Interviewer: The target is corrinoid adenosyltransferase: MRITKVTTRNGDSGKTGLARGGSVYKNDAIIHALGDIDELSSIIGVCNTTCKNSSIVDQLKLIQNDLFDIGGQISLNEDDANIITSESITSLDNYIDQYNSSLDPLKEFILPGGDLFSANLHVARSVTRRAERAVVELYSDSLENNNVVMYLNRLSDYFFVLSRFYNKSENIPENTWKR

The starting minibinder is: DVYVHRAKRLMALAAYLIALGEGLDTAEELLDEAERVTRRHISGATATRYLEIIARLRQQVRDLR

Folding the sequences together gives this model.
Amino acid sequence: MRITKVTTRNGDSGKTGLARGGSVYKNDAIIHALGDIDELSSIIGVCNTTCKNSSIVDQLKLIQNDLFDIGGQISLNEDDANIITSESITSLDNYIDQYNSSLDPLKEFILPGGDLFSANLHVARSVTRRAERAVVELYSDSLENNNVVMYLNRLSDYFFVLSRFYNKSENIPENTWKR
Amino acid sequence: DVYVHRAKRLMALAAYLIALGEGLDTAEELLDEAERVTRRHISGATATRYLEIIARLRQQVRDLR
Repeated sequence: MRITKVTTRNGDSGKTGLARGGSVYKNDAIIHALGDIDELSSIIGVCNTTCKNSSIVDQLKLIQNDLFDIGGQISLNEDDANIITSESITSLDNYIDQYNSSLDPLKEFILPGGDLFSANLHVARSVTRRAERAVVELYSDSLENNNVVMYLNRLSDYFFVLSRFYNKSENIPENTWKR
Repeated sequence: DVYVHRAKRLMALAAYLIALGEGLDTAEELLDEAERVTRRHISGATATRYLEIIARLRQQVRDLR
């Protein structure tokens, strides 16, 4: 994608021209969902500044592209705009399985922490869960076969599993919840 | 089918840029390509629907300029 100019102006960027042409205030739920998606992509960018594994960095960049497609799908707001596909969801499942294969089964709740990359992945996981709630609310009457909801649900699991995998690769023990 | 998916993605990305209020020149280029793909490779009710969506999005770009 080419962006020839990126500007923010009063009226040009503070009030969006939604694809539906609806009122900004009627579409506050859409704006909030887009904001959550944008924040999620930004935190992934932060995670990548500290990740030592180039294969993981590349995966996260591909996920940022998927998030941009999600923003497009939400903004287009057409009933049959299935931009995010089942293949993208399957790709997340495959990564999750790959990372899980080297992890011990959990017996306790894990507290976020460890390496800075892994800790920030938990922030990304939390933002993903908030974005999922916003999208569920946005599409409450049309959740059946909603690839965006399914993708975000899987993405939160991906961040959880990846945070464990990365801490293990850095020889950092799990920080488990204790009474 | 492949062209339907491509046209949808081009329209969706343009819609996203319009919603952000950023990259309006790029949004117009995406809409031009979406129209070209639709007219060359898509037919029937789907083509009619996509051309209507593209026209609506172009109007939104004009309104933001």

Designer: Every structure and binding effect here, however believable, is computed rather than measured.

Interviewer: The first trial is A12T/Y16V/D25K. Binder A12 touches target G72, L76 and I83, Y16 covers target L34, F68, G71 and G72, and D25 has no stable partner. What happens?

Designer: It is predicted to weaken binding greatly, and no reliable pose emerges. Losing the broad aromatic ring is a plausible cause, though the edits aren't separated.

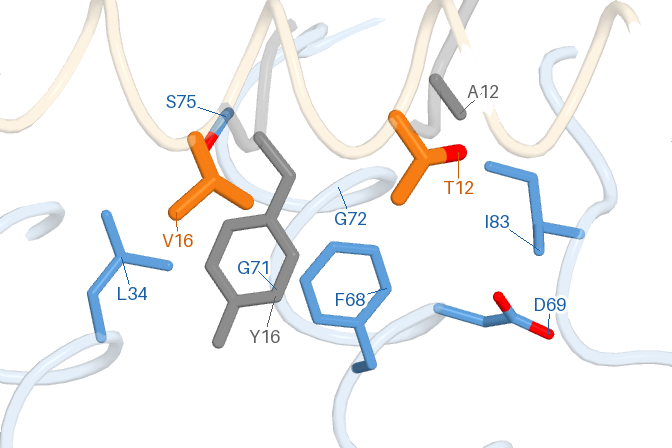
Y16V/A12T near target L34, F68, G72 and I83, with old side chains gray, new ones orange and target residues blue. These views use one predicted model apiece and draw its polar contacts as dashes; a bond that most other predictions lack is treated as absent in the text.

Interviewer: What about A15D/A19D/L57I? Binder A15 rests against target S75 and L76, A19 grazes the target around L34, and L57 brushes target L76.

Designer: It comes out behind in the prediction. D15 gains a salt bridge to target K26 and a hydrogen bond to S75, but loses L76. Stripping water from carboxylates beside leucines may cost more than those bonds repay.

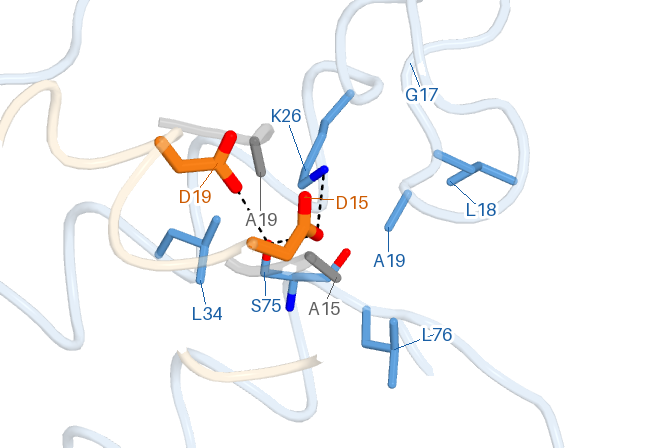
A15D/A19D near target K26, L34, S75 and L76.

Interviewer: And V2P/K8M? Binder V2 has no lasting contact, while K8 hydrogen-bonds to the backbone of target D80.

Designer: This is expected to enhance affinity and becomes the working design. M8 lies against target L76, D80, A81 and I83, a largely nonpolar patch that probably suits methionine. P2 stays off the interface but could also contribute.

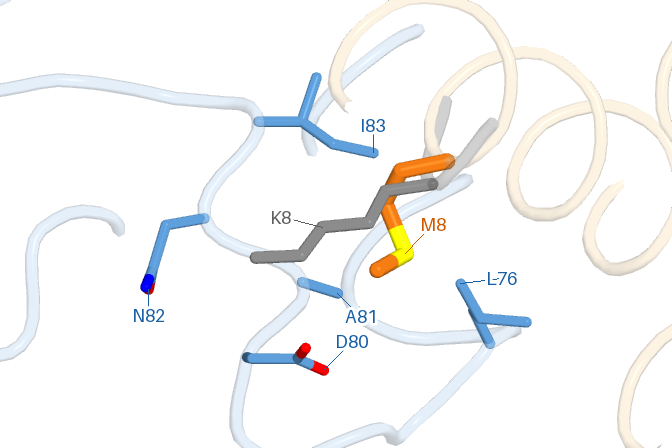
K8M near target L76, D80, A81 and I83.

Interviewer: Next is R9S/Y16W/R49Y. Binder R9 forms a salt bridge with target D69, R49 with target E78 and D80, and Y16 covers the patch around target F68.

Designer: A predicted loss. W16 keeps the same partners, but S9 disengages and Y49 trades its salt bridges for a hydrogen bond to target E78. Binder M8 and M11 also leave target L76. Lost charge pairing is a likely factor.

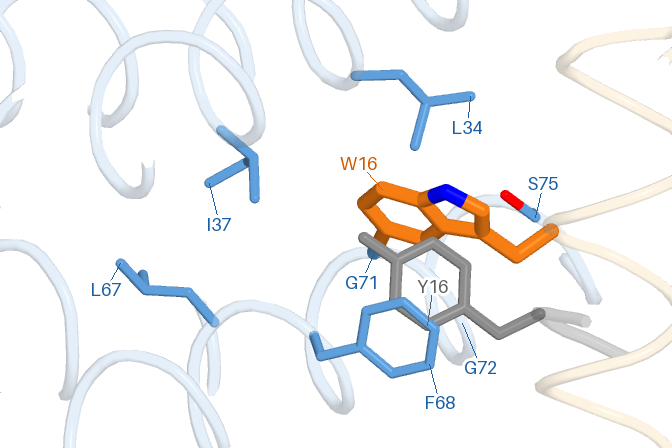
Y16W near target L34, F68, G71 and G72.

Interviewer: How does H5R/R49K fare? Binder H5 skims target I83, and R49 pairs with target E78 and D80.

Designer: Predicted binding is essentially unchanged, so neither edit is kept. R5 hydrogen-bonds to the backbone of target I83, and K49 preserves both salt bridges, suggesting either positive side chain can reach those acids.

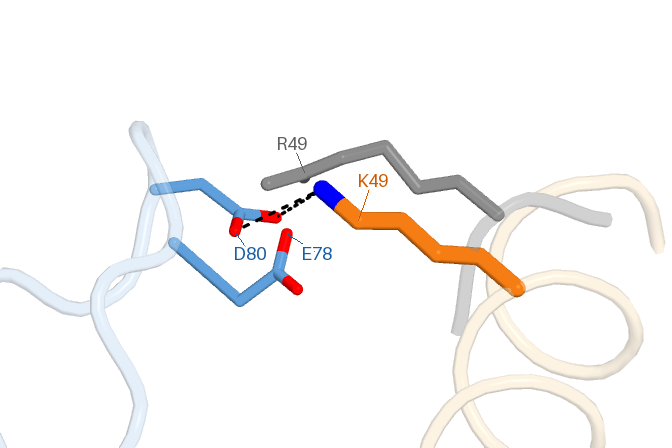
R49K beside target E78 and D80.

Interviewer: And H5V/I53F? Binder H5 skims target I83, while I53, on helix 3, leans on target E78.

Designer: That is expected to hurt badly. V5 makes no stable contact, and F53 still meets target E78, but the pose moves and binder M11 loses target L76. The bulkier ring may push the binder out of position.

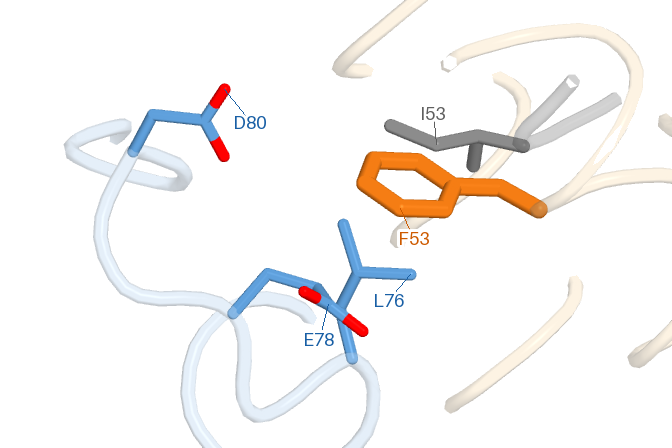
I53F near target L76, E78 and D80.

Interviewer: What does A19L do alone? The alanine only grazes target L34 and S75.

Designer: The prediction stays about level, and alanine remains. Leucine meets both residues more fully, and binder Y16 reaches target S75. Added contact at this edge apparently buys little.

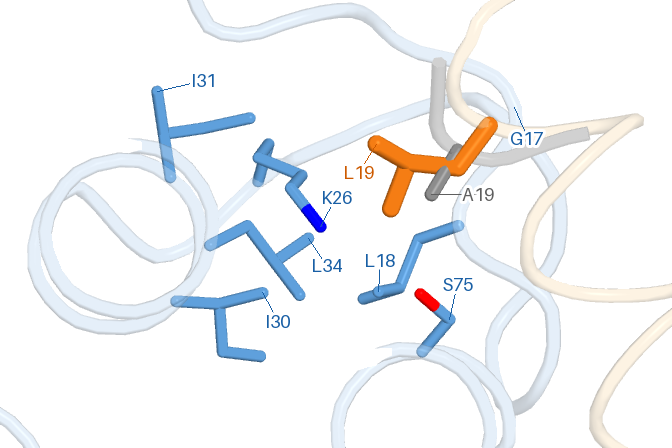
A19L near target I30, L34 and S75.

Interviewer: Next comes H5I/A15Q/Y16T. Binder H5 sits by target I83, A15 against target S75 and L76, and Y16 over target L34, F68, G71 and G72.

Designer: A large predicted loss, with no dependable pose. Both trials that shrink Y16 end this way, which suggests its ring anchors the binder over the target's glycines, although neither isolates it.

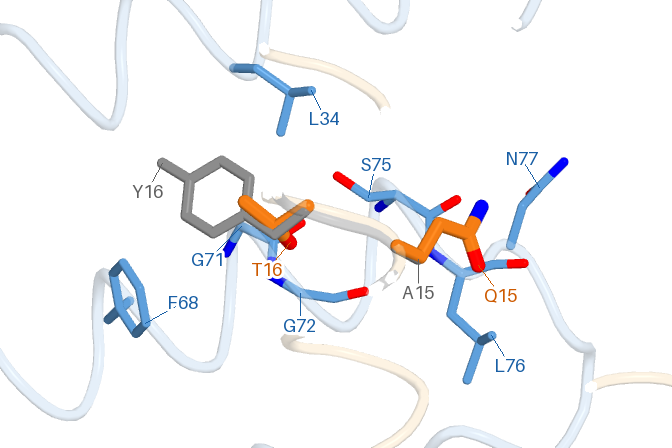
Y16T/A15Q laid onto the earlier design's pose, near target L34, F68, S75 and L76.

Interviewer: What about L13N? That binder leucine touches target F68.

Designer: It is predicted to strengthen binding greatly and joins the working design. N13 still touches target F68, and the pose shifts so that binder L17 does too. A smaller side chain may let helix 1 settle better, though the contacts hardly explain so large an effect.

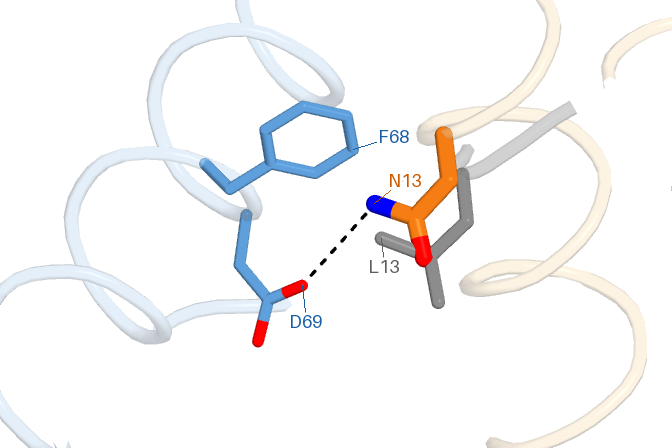
L13N beside target F68 and D69.

Interviewer: Then M8R/M11I/A12I. All three binder residues touch target L76, and A12 also faces target G72 and I83.

Designer: It comes out far behind in the prediction. R8 hydrogen-bonds to the target backbone at D80 and N82 but leaves L76 and I83. I12 touches more of the target, yet binder I53 loses target E78. Isoleucine may act as a wedge where alanine fits snugly.

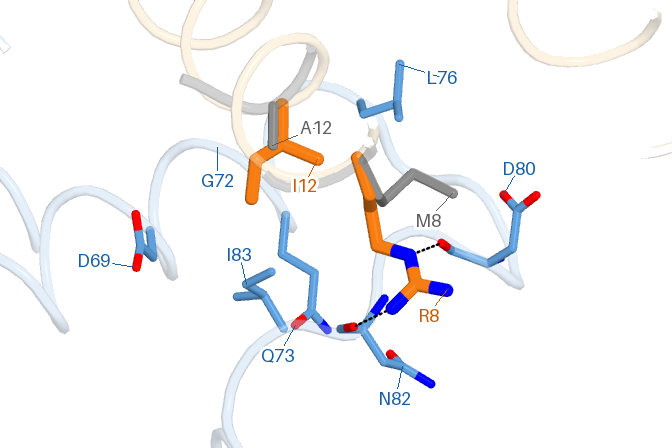
A12I/M8R near target G72, L76, D80 and I83.

Interviewer: And R9K/R49L? Binder R9 pairs with target D69, and R49 with target E78 and D80.

Designer: This is expected to reduce affinity. K9 retains its salt bridge, whereas L49 loses both of its own, and binder H5 slips from target I83. The missing charge at position 49 is the likelier cause.

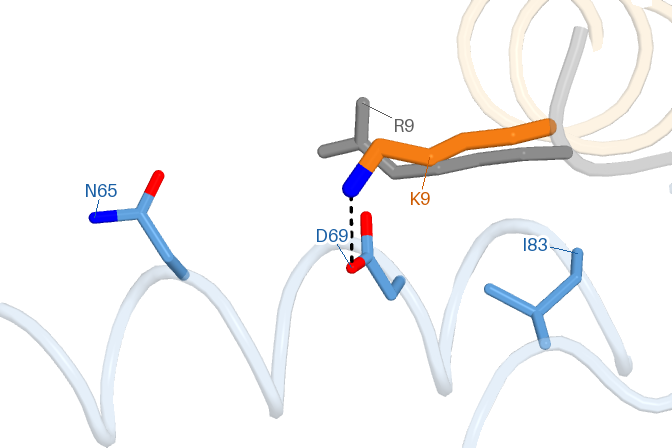
R9K near target N65, D69 and I83.

Interviewer: How about M8N/A15Q/D63N? Binder M8 lies among target L76, D80, A81 and I83, A15 meets target S75 and L76, and D63 has no regular partner.

Designer: Binding is predicted to weaken sharply. N8 hardly reaches the target, while Q15 hydrogen-bonds to the backbone of target S75. Binder L20 gains target D38, but M11, Y16 and R56 lose target L76, G72 and E78 respectively. Reduced nonpolar contact and crowding at position 15 could both matter.

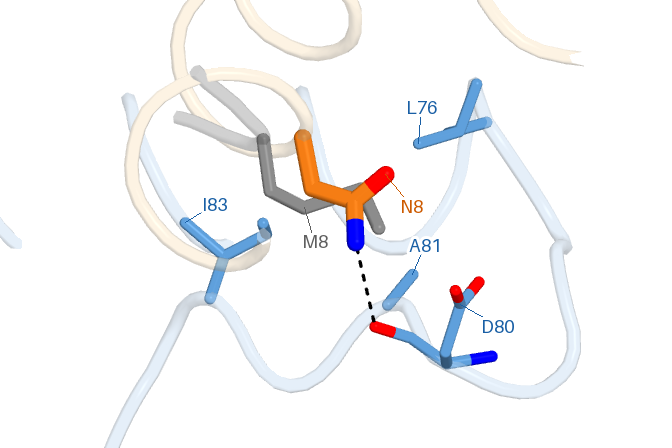
M8N near target L76, D80, A81 and I83.

Interviewer: Next is H5R/A19M/Q60E. Binder H5 now rests on target I83, A19 grazes target L34 and S75, and Q60 brushes target G17.

Designer: No real change is expected, and the working design stands. M19 meets target L34 and S75 more closely, while R5 loosens and E60 disengages. These small changes may cancel.

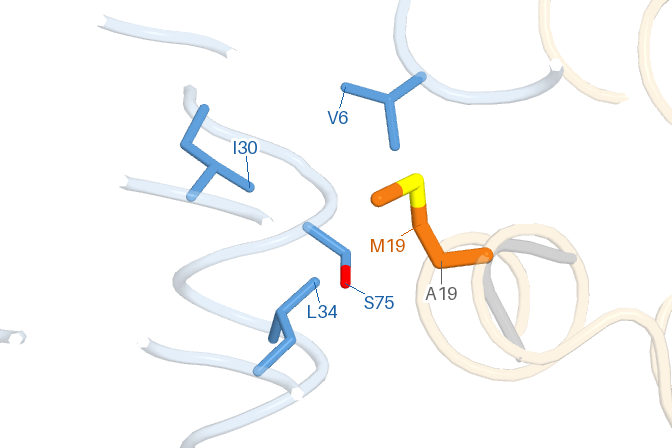
A19M near target L34 and S75, with the old binder laid onto the new pose.

Interviewer: And M8Y/N13Q? Binder M8 contacts target L76, D80, A81 and I83, and N13 touches target F68.

Designer: The pair is expected to hurt. Y8 loses target D80, while Q13 keeps target F68 and adds a hydrogen bond to D69. Either larger side chain might disturb the helix's seating.

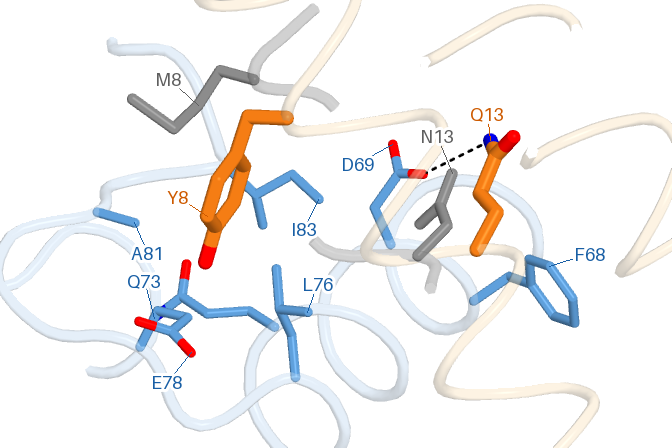
M8Y/N13Q near target F68, D69, L76 and I83.

Interviewer: What about H5F/S43T/L64V? Binder H5 touches target I83, S43 sits in a loop without a target partner, and L64 meets target G17.

Designer: A predicted gain, so all three edits carry forward. F5 lies on target I83, while T43 and V64 make no lasting contact. A more hydrophobic ring plausibly suits that isoleucine, but its share can't be isolated.

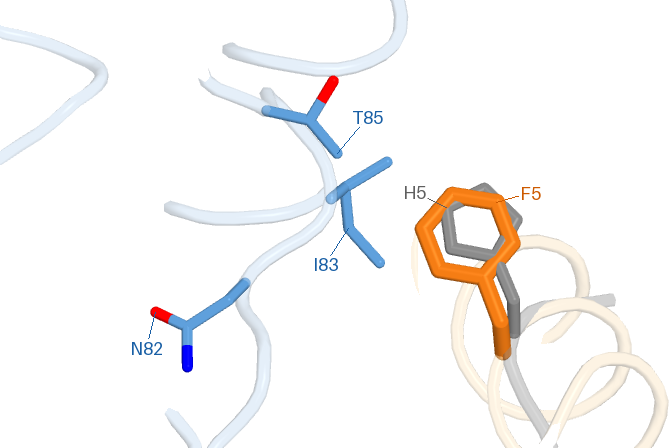
H5F near target N82, I83 and T85.

Interviewer: And F5Y/N13Q/R49K? Binder F5 meets target I83, N13 target F68, and R49 target E78 and D80.

Designer: This comes out behind in the prediction. All those contacts persist, and Y5 adds a hydrogen bond to the backbone of target I83, so contacts don't explain it. Both trials containing N13Q lose, hinting that glutamine is too long.

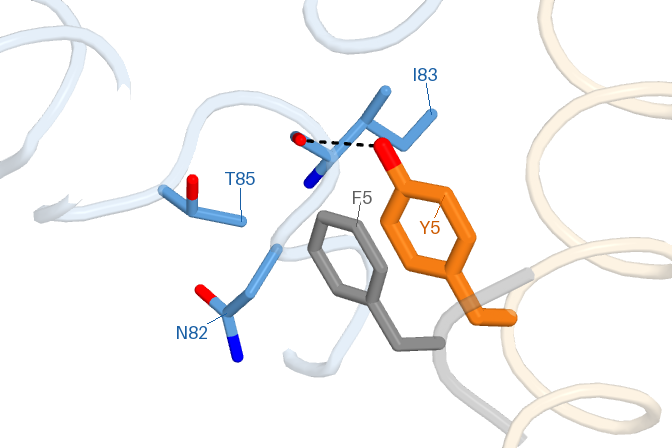
F5Y near target N82, I83 and T85.

Interviewer: Which design is best overall?

Designer: The one carrying V2P/H5F/K8M/L13N/S43T/L64V, predicted to bind far more strongly than the start: DPYVFRAMRLMANAAYLIALGEGLDTAEELLDEAERVTRRHITGATATRYLEIIARLRQQVRDVR

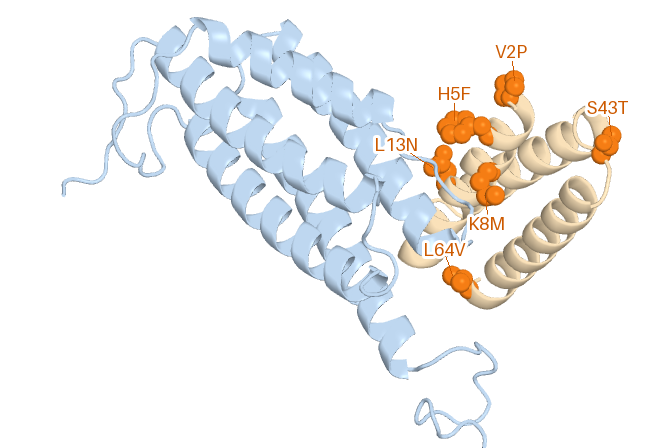
The final complex, with the target pale blue, the binder pale orange and side chains that differ from the start as orange spheres.

Interviewer: What does this target want from a binder?

Designer: The predictions favor a closely seated helix 1. That means an aromatic ring at binder position 16 over target L34, F68, G71 and G72, small alanines at 12 and 15, and nonpolar F5, M8 and M11 around target L76 and I83. Compact N13, beside target F68 along with binder L17, is the only gain traced to a single edit.

They also favor positive charge, with binder R9 facing target D69, R49 facing target E78 and D80, and R56 facing target E78. Designs fare worse when they shrink Y16, enlarge A12, A15, N13 or I53, make M8 polar, or remove the charge of R49, though all that evidence comes from combined edits. Extra hydrogen bonds, or more bulk at binder position 19, bring no dependable predicted gain.